Side-chain swaps in a nanobody against a DUF3842 domain-containing protein

The target is a DUF3842 domain-containing protein from Bacillota: MSILVVDGMGGGLGAQIIMQTRNLMPEREIIAAGTNSTATTNMVKAGATKGATGVNAIKVCLRNAECIIGPLGIILADAMLGEITPEIACLIGSATMPKVLVPVSHKDIDIIGLQENLTMSDLIKKAVKKVKEKVEKS

The starting nanobody, numbered sequentially along the chain: QVQLVESGGGLVQAEGSLRLSCLVSGDTDGFYNMGWYRQAPGKQREFVARIFADGNTAYADSVRGRFTISKDNSKKTLYLQMGSLQPEDTAVYYCRLYSLSGYWGQGTQVTVSS

A model of the two together, with the target as the first chain:
Amino acid sequence: MSILVVDGMGGGLGAQIIMQTRNLMPEREIIAAGTNSTATTNMVKAGATKGATGVNAIKVCLRNAECIIGPLGIILADAMLGEITPEIACLIGSATMPKVLVPVSHKDIDIIGLQENLTMSDLIKKAVKKVKEKVEKS
Amino acid sequence: QVQLVESGGGLVQAEGSLRLSCLVSGDTDGFYNMGWYRQAPGKQREFVARIFADGNTAYADSVRGRFTISKDNSKKTLYLQMGSLQPEDTAVYYCRLYSLSGYWGQGTQVTVSS
């Protein structure tokens, strides 16, 4: 069983997530699934234990994921300049394991309940703590 | 093609020390993150220690304070210094390169006699 990190574009947010996850849970298997090879490579470089690219890789990696973490856009069709296809968004959004999503700024999306003075680092820290809570429950 | 070759295993008495080496050869996508795992007879392979590209390290609770992971980037070699060895440390020890594919060595036997 693994923690699945999904990201696209440059993989920057995914890499930050992985660095905090590996520090908090260093013995855990972390699988990086990128929508493109640059994102995947950067996430593995940041500390993921393995990585794979593309929609079918995401589909396969979901089978053994105990928790999914990534930017909110991974469940939004056509997000990340189209790198999040409708199929990817559906696969992740309909998966039955816990999902922890980091809200990134979107011009046309308002998320009620966010504290306006939280940094991206603060949000990632909170998200990774939530992942730890989810994976430590049997 | 990437190969990982462990060495330094052997038979040692309890409270003894061993130093494992893992030589990485071939064209890697960087010599970034590496780890040691072990597998005792009849048990699943378990995490022992990990070293990251930025130099940070992590250890399994069972070996913390007794084992030290390090690497030499110029020699492409990963090390595991094992001290205060106990019979429970008896296992085949594997090195791992964390990459897209994930590479494993063939393993080296460590046997700790009481």

All structures and outcomes here come from computational prediction, and none has been confirmed by experiment.

The first trial, A58P in the binder's CDR2, scores level with the starting design, which remains the reference, meaning the best design so far. Proline rests against target P26 just as alanine does, and its rigid ring seems to add nothing useful.

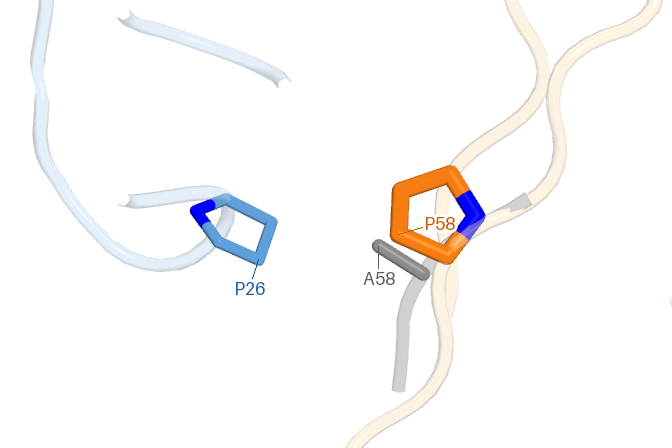
A58P beside target P26, with the old side chain in gray, the new one in orange and the target in blue. Each close-up shows one of several predicted models, with close polar atoms joined by dashes; the description keeps to bonds found in a majority of the models.

S99P, in CDR3, brings a predicted loss and is dropped. The serine only grazes target V44, T49, K50 and G51, yet with proline the complex can no longer be modelled reliably. Proline restricts the backbone and removes its NH, so it may distort the loop between binder Y98 and L100, both of which touch the target.

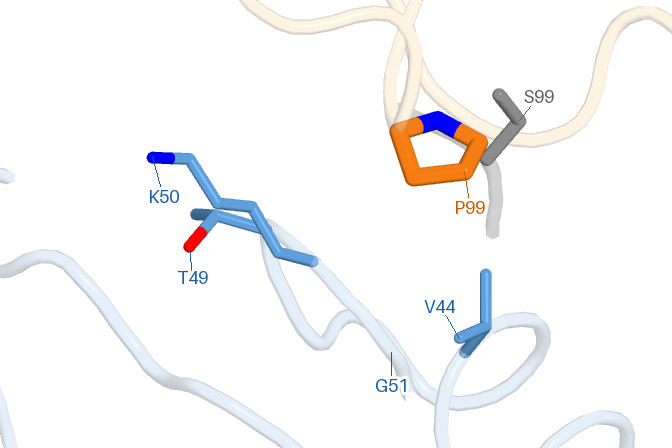
S99P with target V44, T49, K50 and G51.

Next door, L100F gives a predicted gain and becomes the reference. Leucine leans on target V44, whereas phenylalanine extends across T40 and T41 as well, and its backbone hydrogen-bonds to that of target G51. The flat ring probably covers the methyl groups on this helical face more fully.

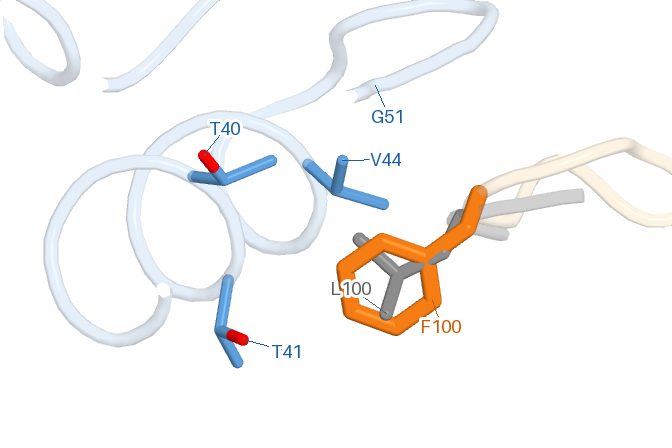
L100F with target T40, T41, V44 and G51.

A58G, in CDR2, is superior by the score and is carried forward. Glycine gives up most of alanine's contact with target P26, but binder R50 now settles against that proline. Having no side chain at 58 may leave room for a neighbour to fit better.

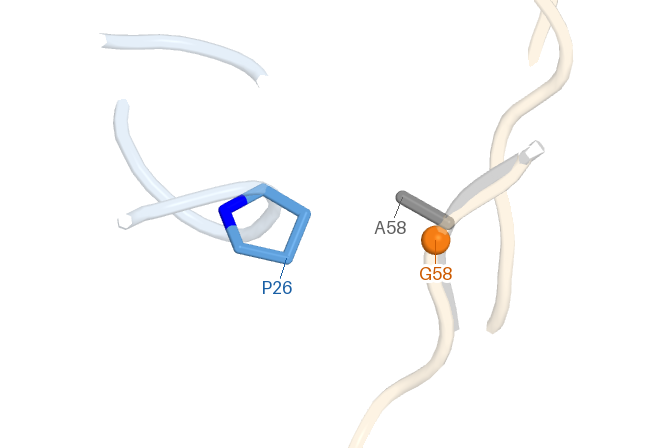
A58G beside target P26.

With F52D, also in CDR2, the predicted loss is large, and the swap is discarded. Phenylalanine lies against target R22 and G47, while the aspartate variant has no dependable placement on the target. An acid near arginine might look attractive, but a short carboxylate presumably cannot replace the broad surface that a ring offers an arginine side chain and an exposed glycine.

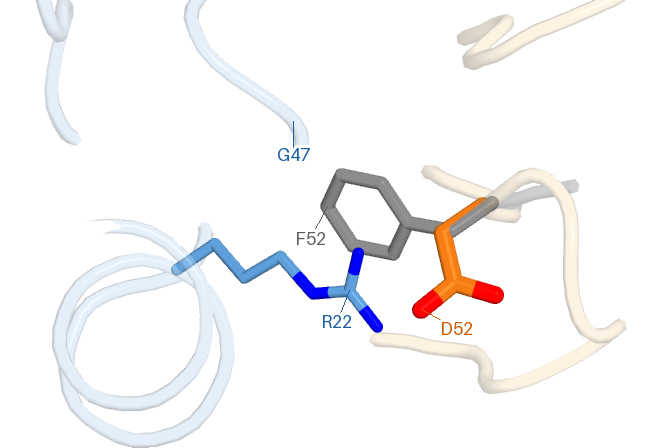
F52D laid onto the earlier design's pose, with target R22 and G47.

F100W is inferior by the score, so CDR3 keeps its phenylalanine. Tryptophan preserves the backbone hydrogen bond to target G51 and touches T41 and G51, but lets go of T40 and V44. The larger ring system apparently cannot lie along the helix in the same way.

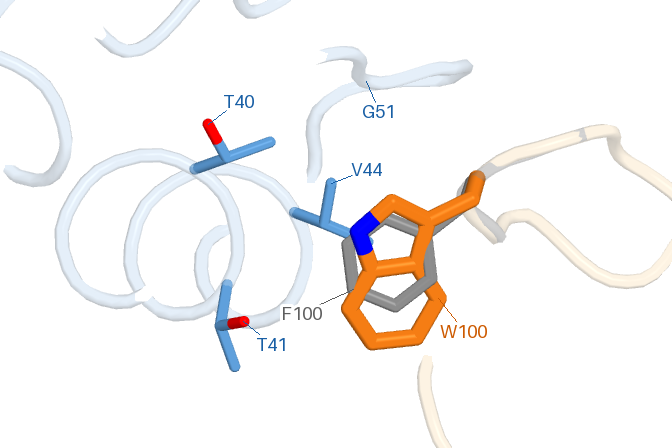
F100W with target T40, T41, V44 and G51.

A large predicted loss follows D54A in CDR2, and the reference stands. The aspartate forms a salt bridge with target R22, which alanine cannot make, and the binder's position becomes uncertain. This suggests that R22 needs a charged partner alongside the ring of binder F52.

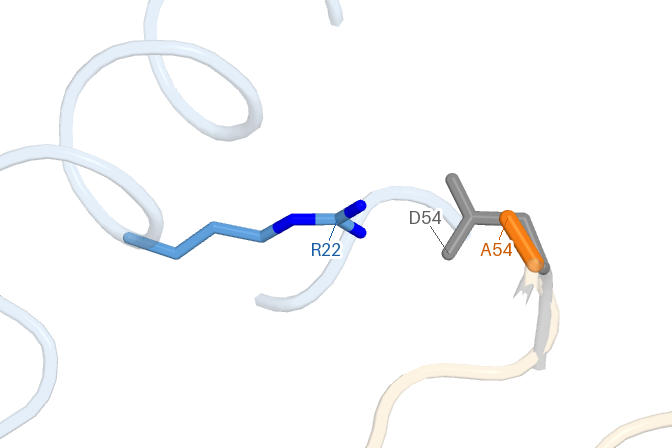
D54A laid onto the earlier design's pose, with target R22.

R96Q, at the base of CDR3, leaves the score about unchanged and is not adopted. The salt bridge to target E29 disappears, and glutamine merely brushes T49. Other contacts shift: binder F31 meets target V44, F52 reaches P26 and R50 hydrogen-bonds to the E27 backbone, while binder N33 loses its bond to V44, and F47 and R50 leave P26. Either these changes compensate, or this salt bridge contributes little.

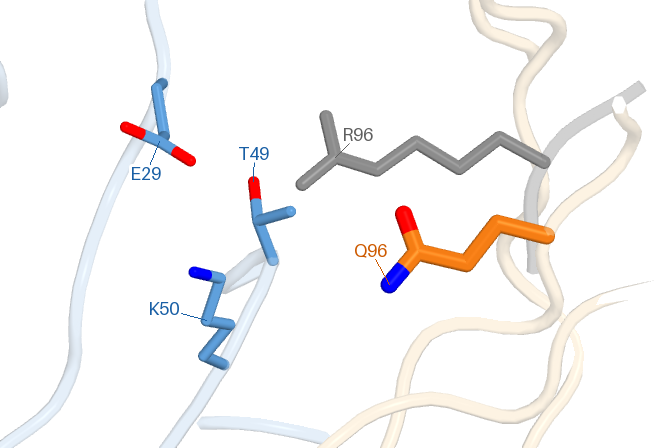
R96Q with target E29, T49 and K50.

In CDR1, N33R is far inferior by the score and is rejected. Asparagine hydrogen-bonds to the backbone of target V44 and K45, near the end of a helix, and with arginine the model finds no convincing arrangement. Arginine can donate hydrogen bonds too, but is probably too long for so close an approach.

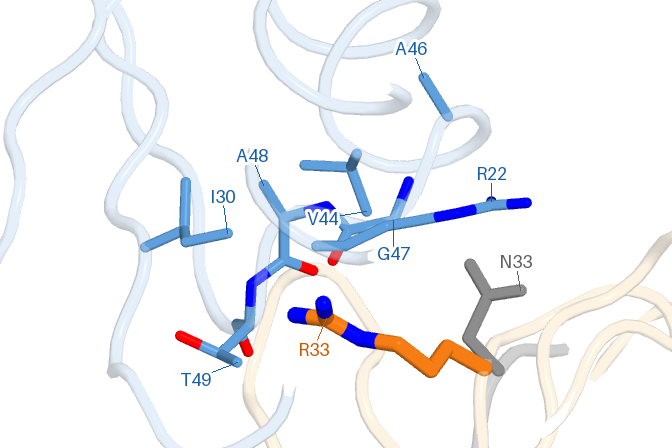
N33R laid onto the earlier design's pose, with nearby target residues including V44, A46, G47 and A48.

F100A produces a large predicted loss, leaving the reference as it is. The contacts of this CDR3 ring with target T40, T41 and V44 give way to faint ones with V44, K50 and G51, and the backbone bond to G51 goes too. A substantial side chain may be needed both to cover the helix and to hold the loop against the strand.

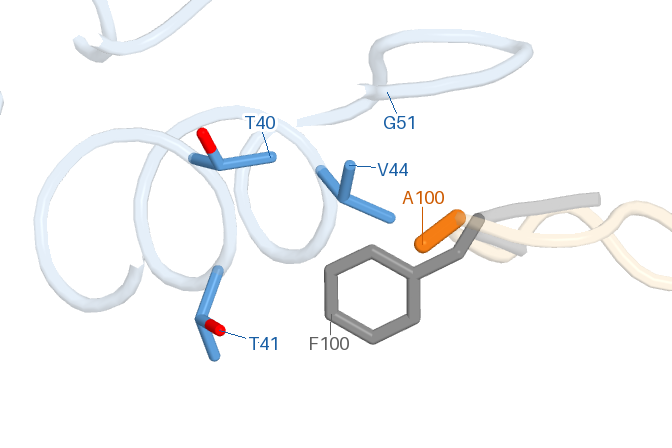
F100A with target T40, T41, V44 and G51.

The CDR2 swap R50H yields a predicted gain and joins F100 and G58 in the reference. Histidine keeps the contact with target P26 but gives up arginine's hydrogen bond to its backbone, and binder F31 picks up a contact with target V44. A compact ring may suit the proline better than a long, flexible cation does, although the contacts alone do not settle the reason.

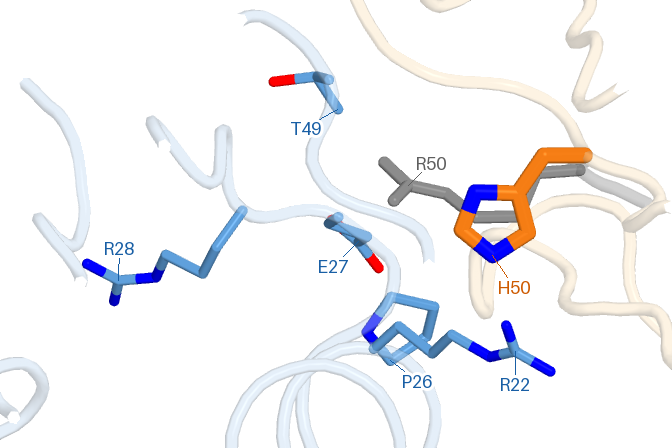
R50H with target P26 and nearby R22, E27, R28 and T49.

Tried again on this reference, F52D is once more far inferior by the score and is set aside. The ring's contacts with target R22 and G47 are forfeited, and no reliable complex emerges. Histidine at binder position 50 evidently does not make F52 dispensable.

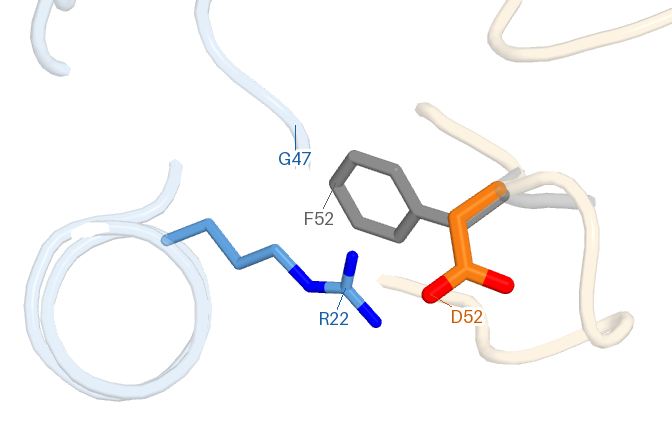
F52D laid onto the pose of the H50-bearing reference, with target R22 and G47.

For Y98K, in CDR3, the result is a large predicted loss, and tyrosine stays. Both side chains sit against target T49, so the contacts do not explain the drop. Lysine may cover the surface less well than a ring, or bring its charge into a poorly solvated spot.

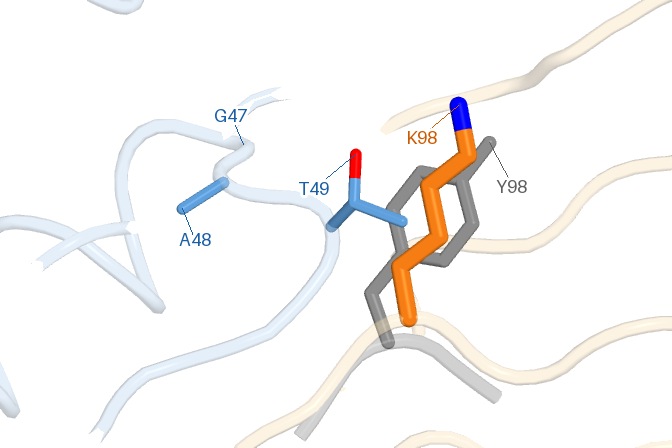
Y98K with target G47, A48 and T49.

Y59I makes no real difference to the score and is not kept. This CDR2 tyrosine only skims target P26, and isoleucine has no consistent contact with the target, as befits a position on the fringe of the interface.

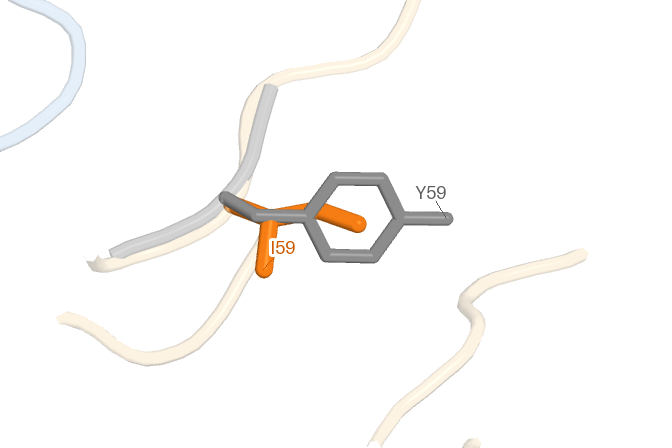
Y59I, with no target residue close enough to be drawn.

Back in CDR1, N33D incurs a large predicted loss and is discarded. The hydrogen bonds to the backbone of target V44 and K45 give way to an unresolved binding mode. Aspartate matches asparagine in size, but lacks the NH2 that can donate to backbone carbonyls. Taken with N33R, this suggests that the site requires a donor that is also short.

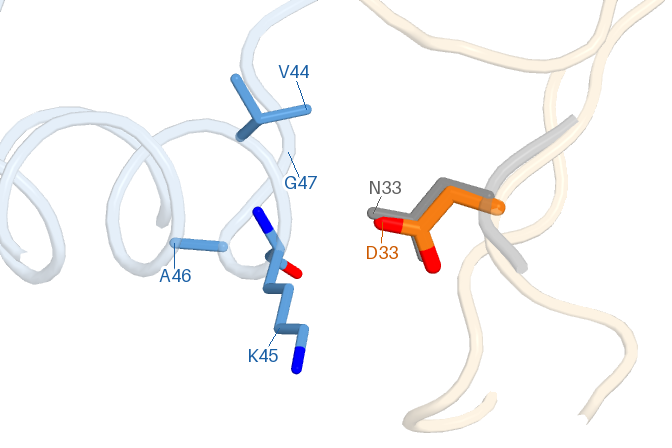
N33D laid onto the earlier design's pose, with target V44, K45, A46 and G47.

F52E, in CDR2, is far inferior by the score, and the reference is unchanged. Replacing the ring that contacts target R22 and G47 again leaves the binder without a trustworthy position. Glutamate's extra reach over aspartate does not help, perhaps because both lose the aromatic surface and add a negative charge close to binder D54.

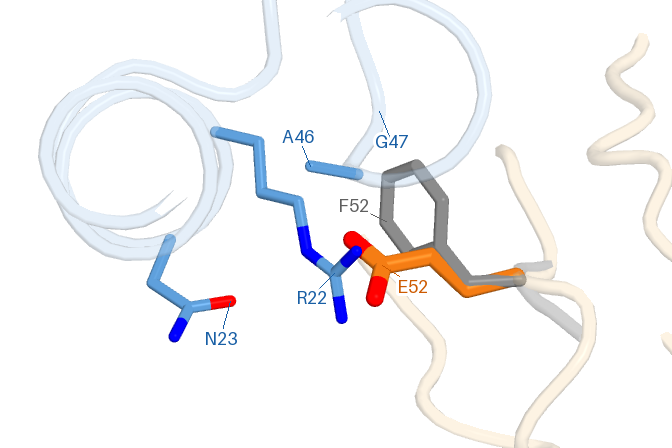
F52E laid onto the earlier design's pose, with target R22, N23, A46 and G47.

Restoring the original CDR3 residue with F100L causes a predicted loss, so phenylalanine is retained. Leucine now touches target G51 and keeps the backbone hydrogen bond to it, but the contacts with T40, T41 and V44 are lost. Since the bond survives, phenylalanine's advantage probably lies in how it covers the helix.

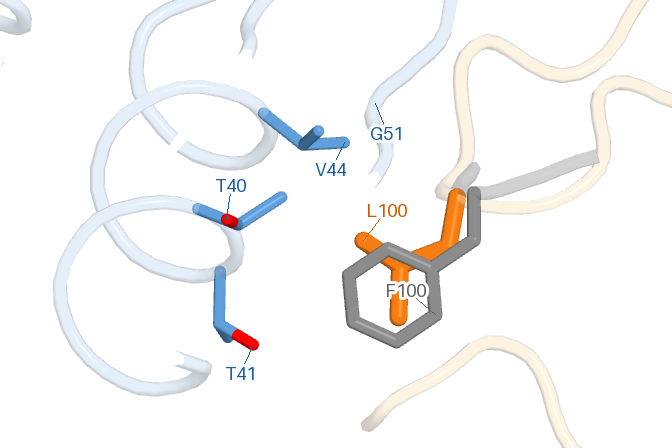
F100L with target T40, T41, V44 and G51.

F31S, in CDR1, is inferior by the score and is not taken up. Phenylalanine nestles against target T41, V44 and K45, whereas serine makes no lasting contact. The ring likely shields nonpolar parts of these side chains that a small polar residue cannot reach.

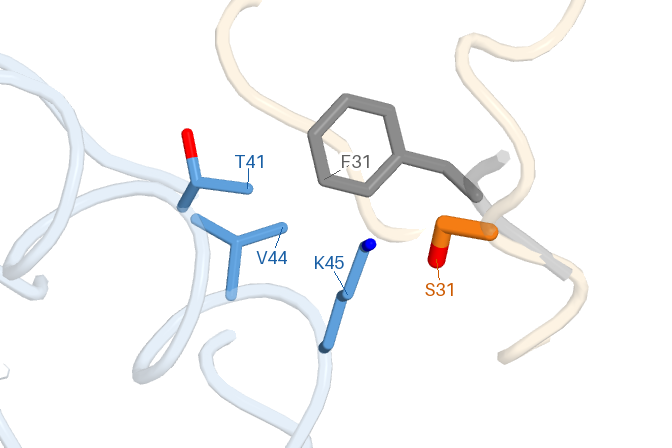
F31S with target T41, V44 and K45.

The best design overall is R50H+A58G+L100F, far superior to the start by the score and with a confidently predicted interface: QVQLVESGGGLVQAEGSLRLSCLVSGDTDGFYNMGWYRQAPGKQREFVAHIFADGNTGYADSVRGRFTISKDNSKKTLYLQMGSLQPEDTAVYYCRLYSFSGYWGQGTQVTVSS

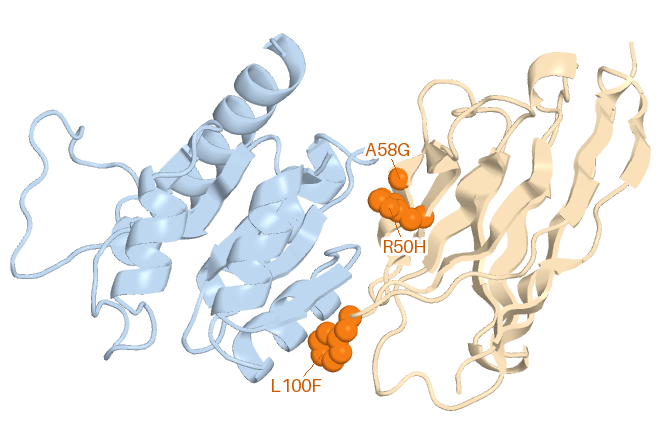
The whole final complex, with the target in pale blue, the binder in pale orange and the side chains that differ from the start as orange spheres.

Against this target, the predictions favor aromatic cover of the helix bearing T40, T41, V44 and K45, supplied by binder F31 and F100. At 100, phenylalanine is preferred to leucine and tryptophan, and strongly preferred to alanine. Near the end of that helix, the target backbone at V44 and K45 calls for a short, neutral donor, binder N33. Target R22 is best served by the ring of binder F52 together with the acid of D54, and target T49 by binder Y98. Around target P26, which the framework residue F47 also contacts, the predictions favor histidine at binder position 50 and glycine at 58.

Binder position 59 appears tolerant, and the salt bridge from binder R96 to target E29 can be given up with little predicted effect. The swaps to avoid are an acid at 52, arginine or aspartate at 33, loss of the acid at 54, lysine at 98, proline at 99, and small side chains at 31 or 100.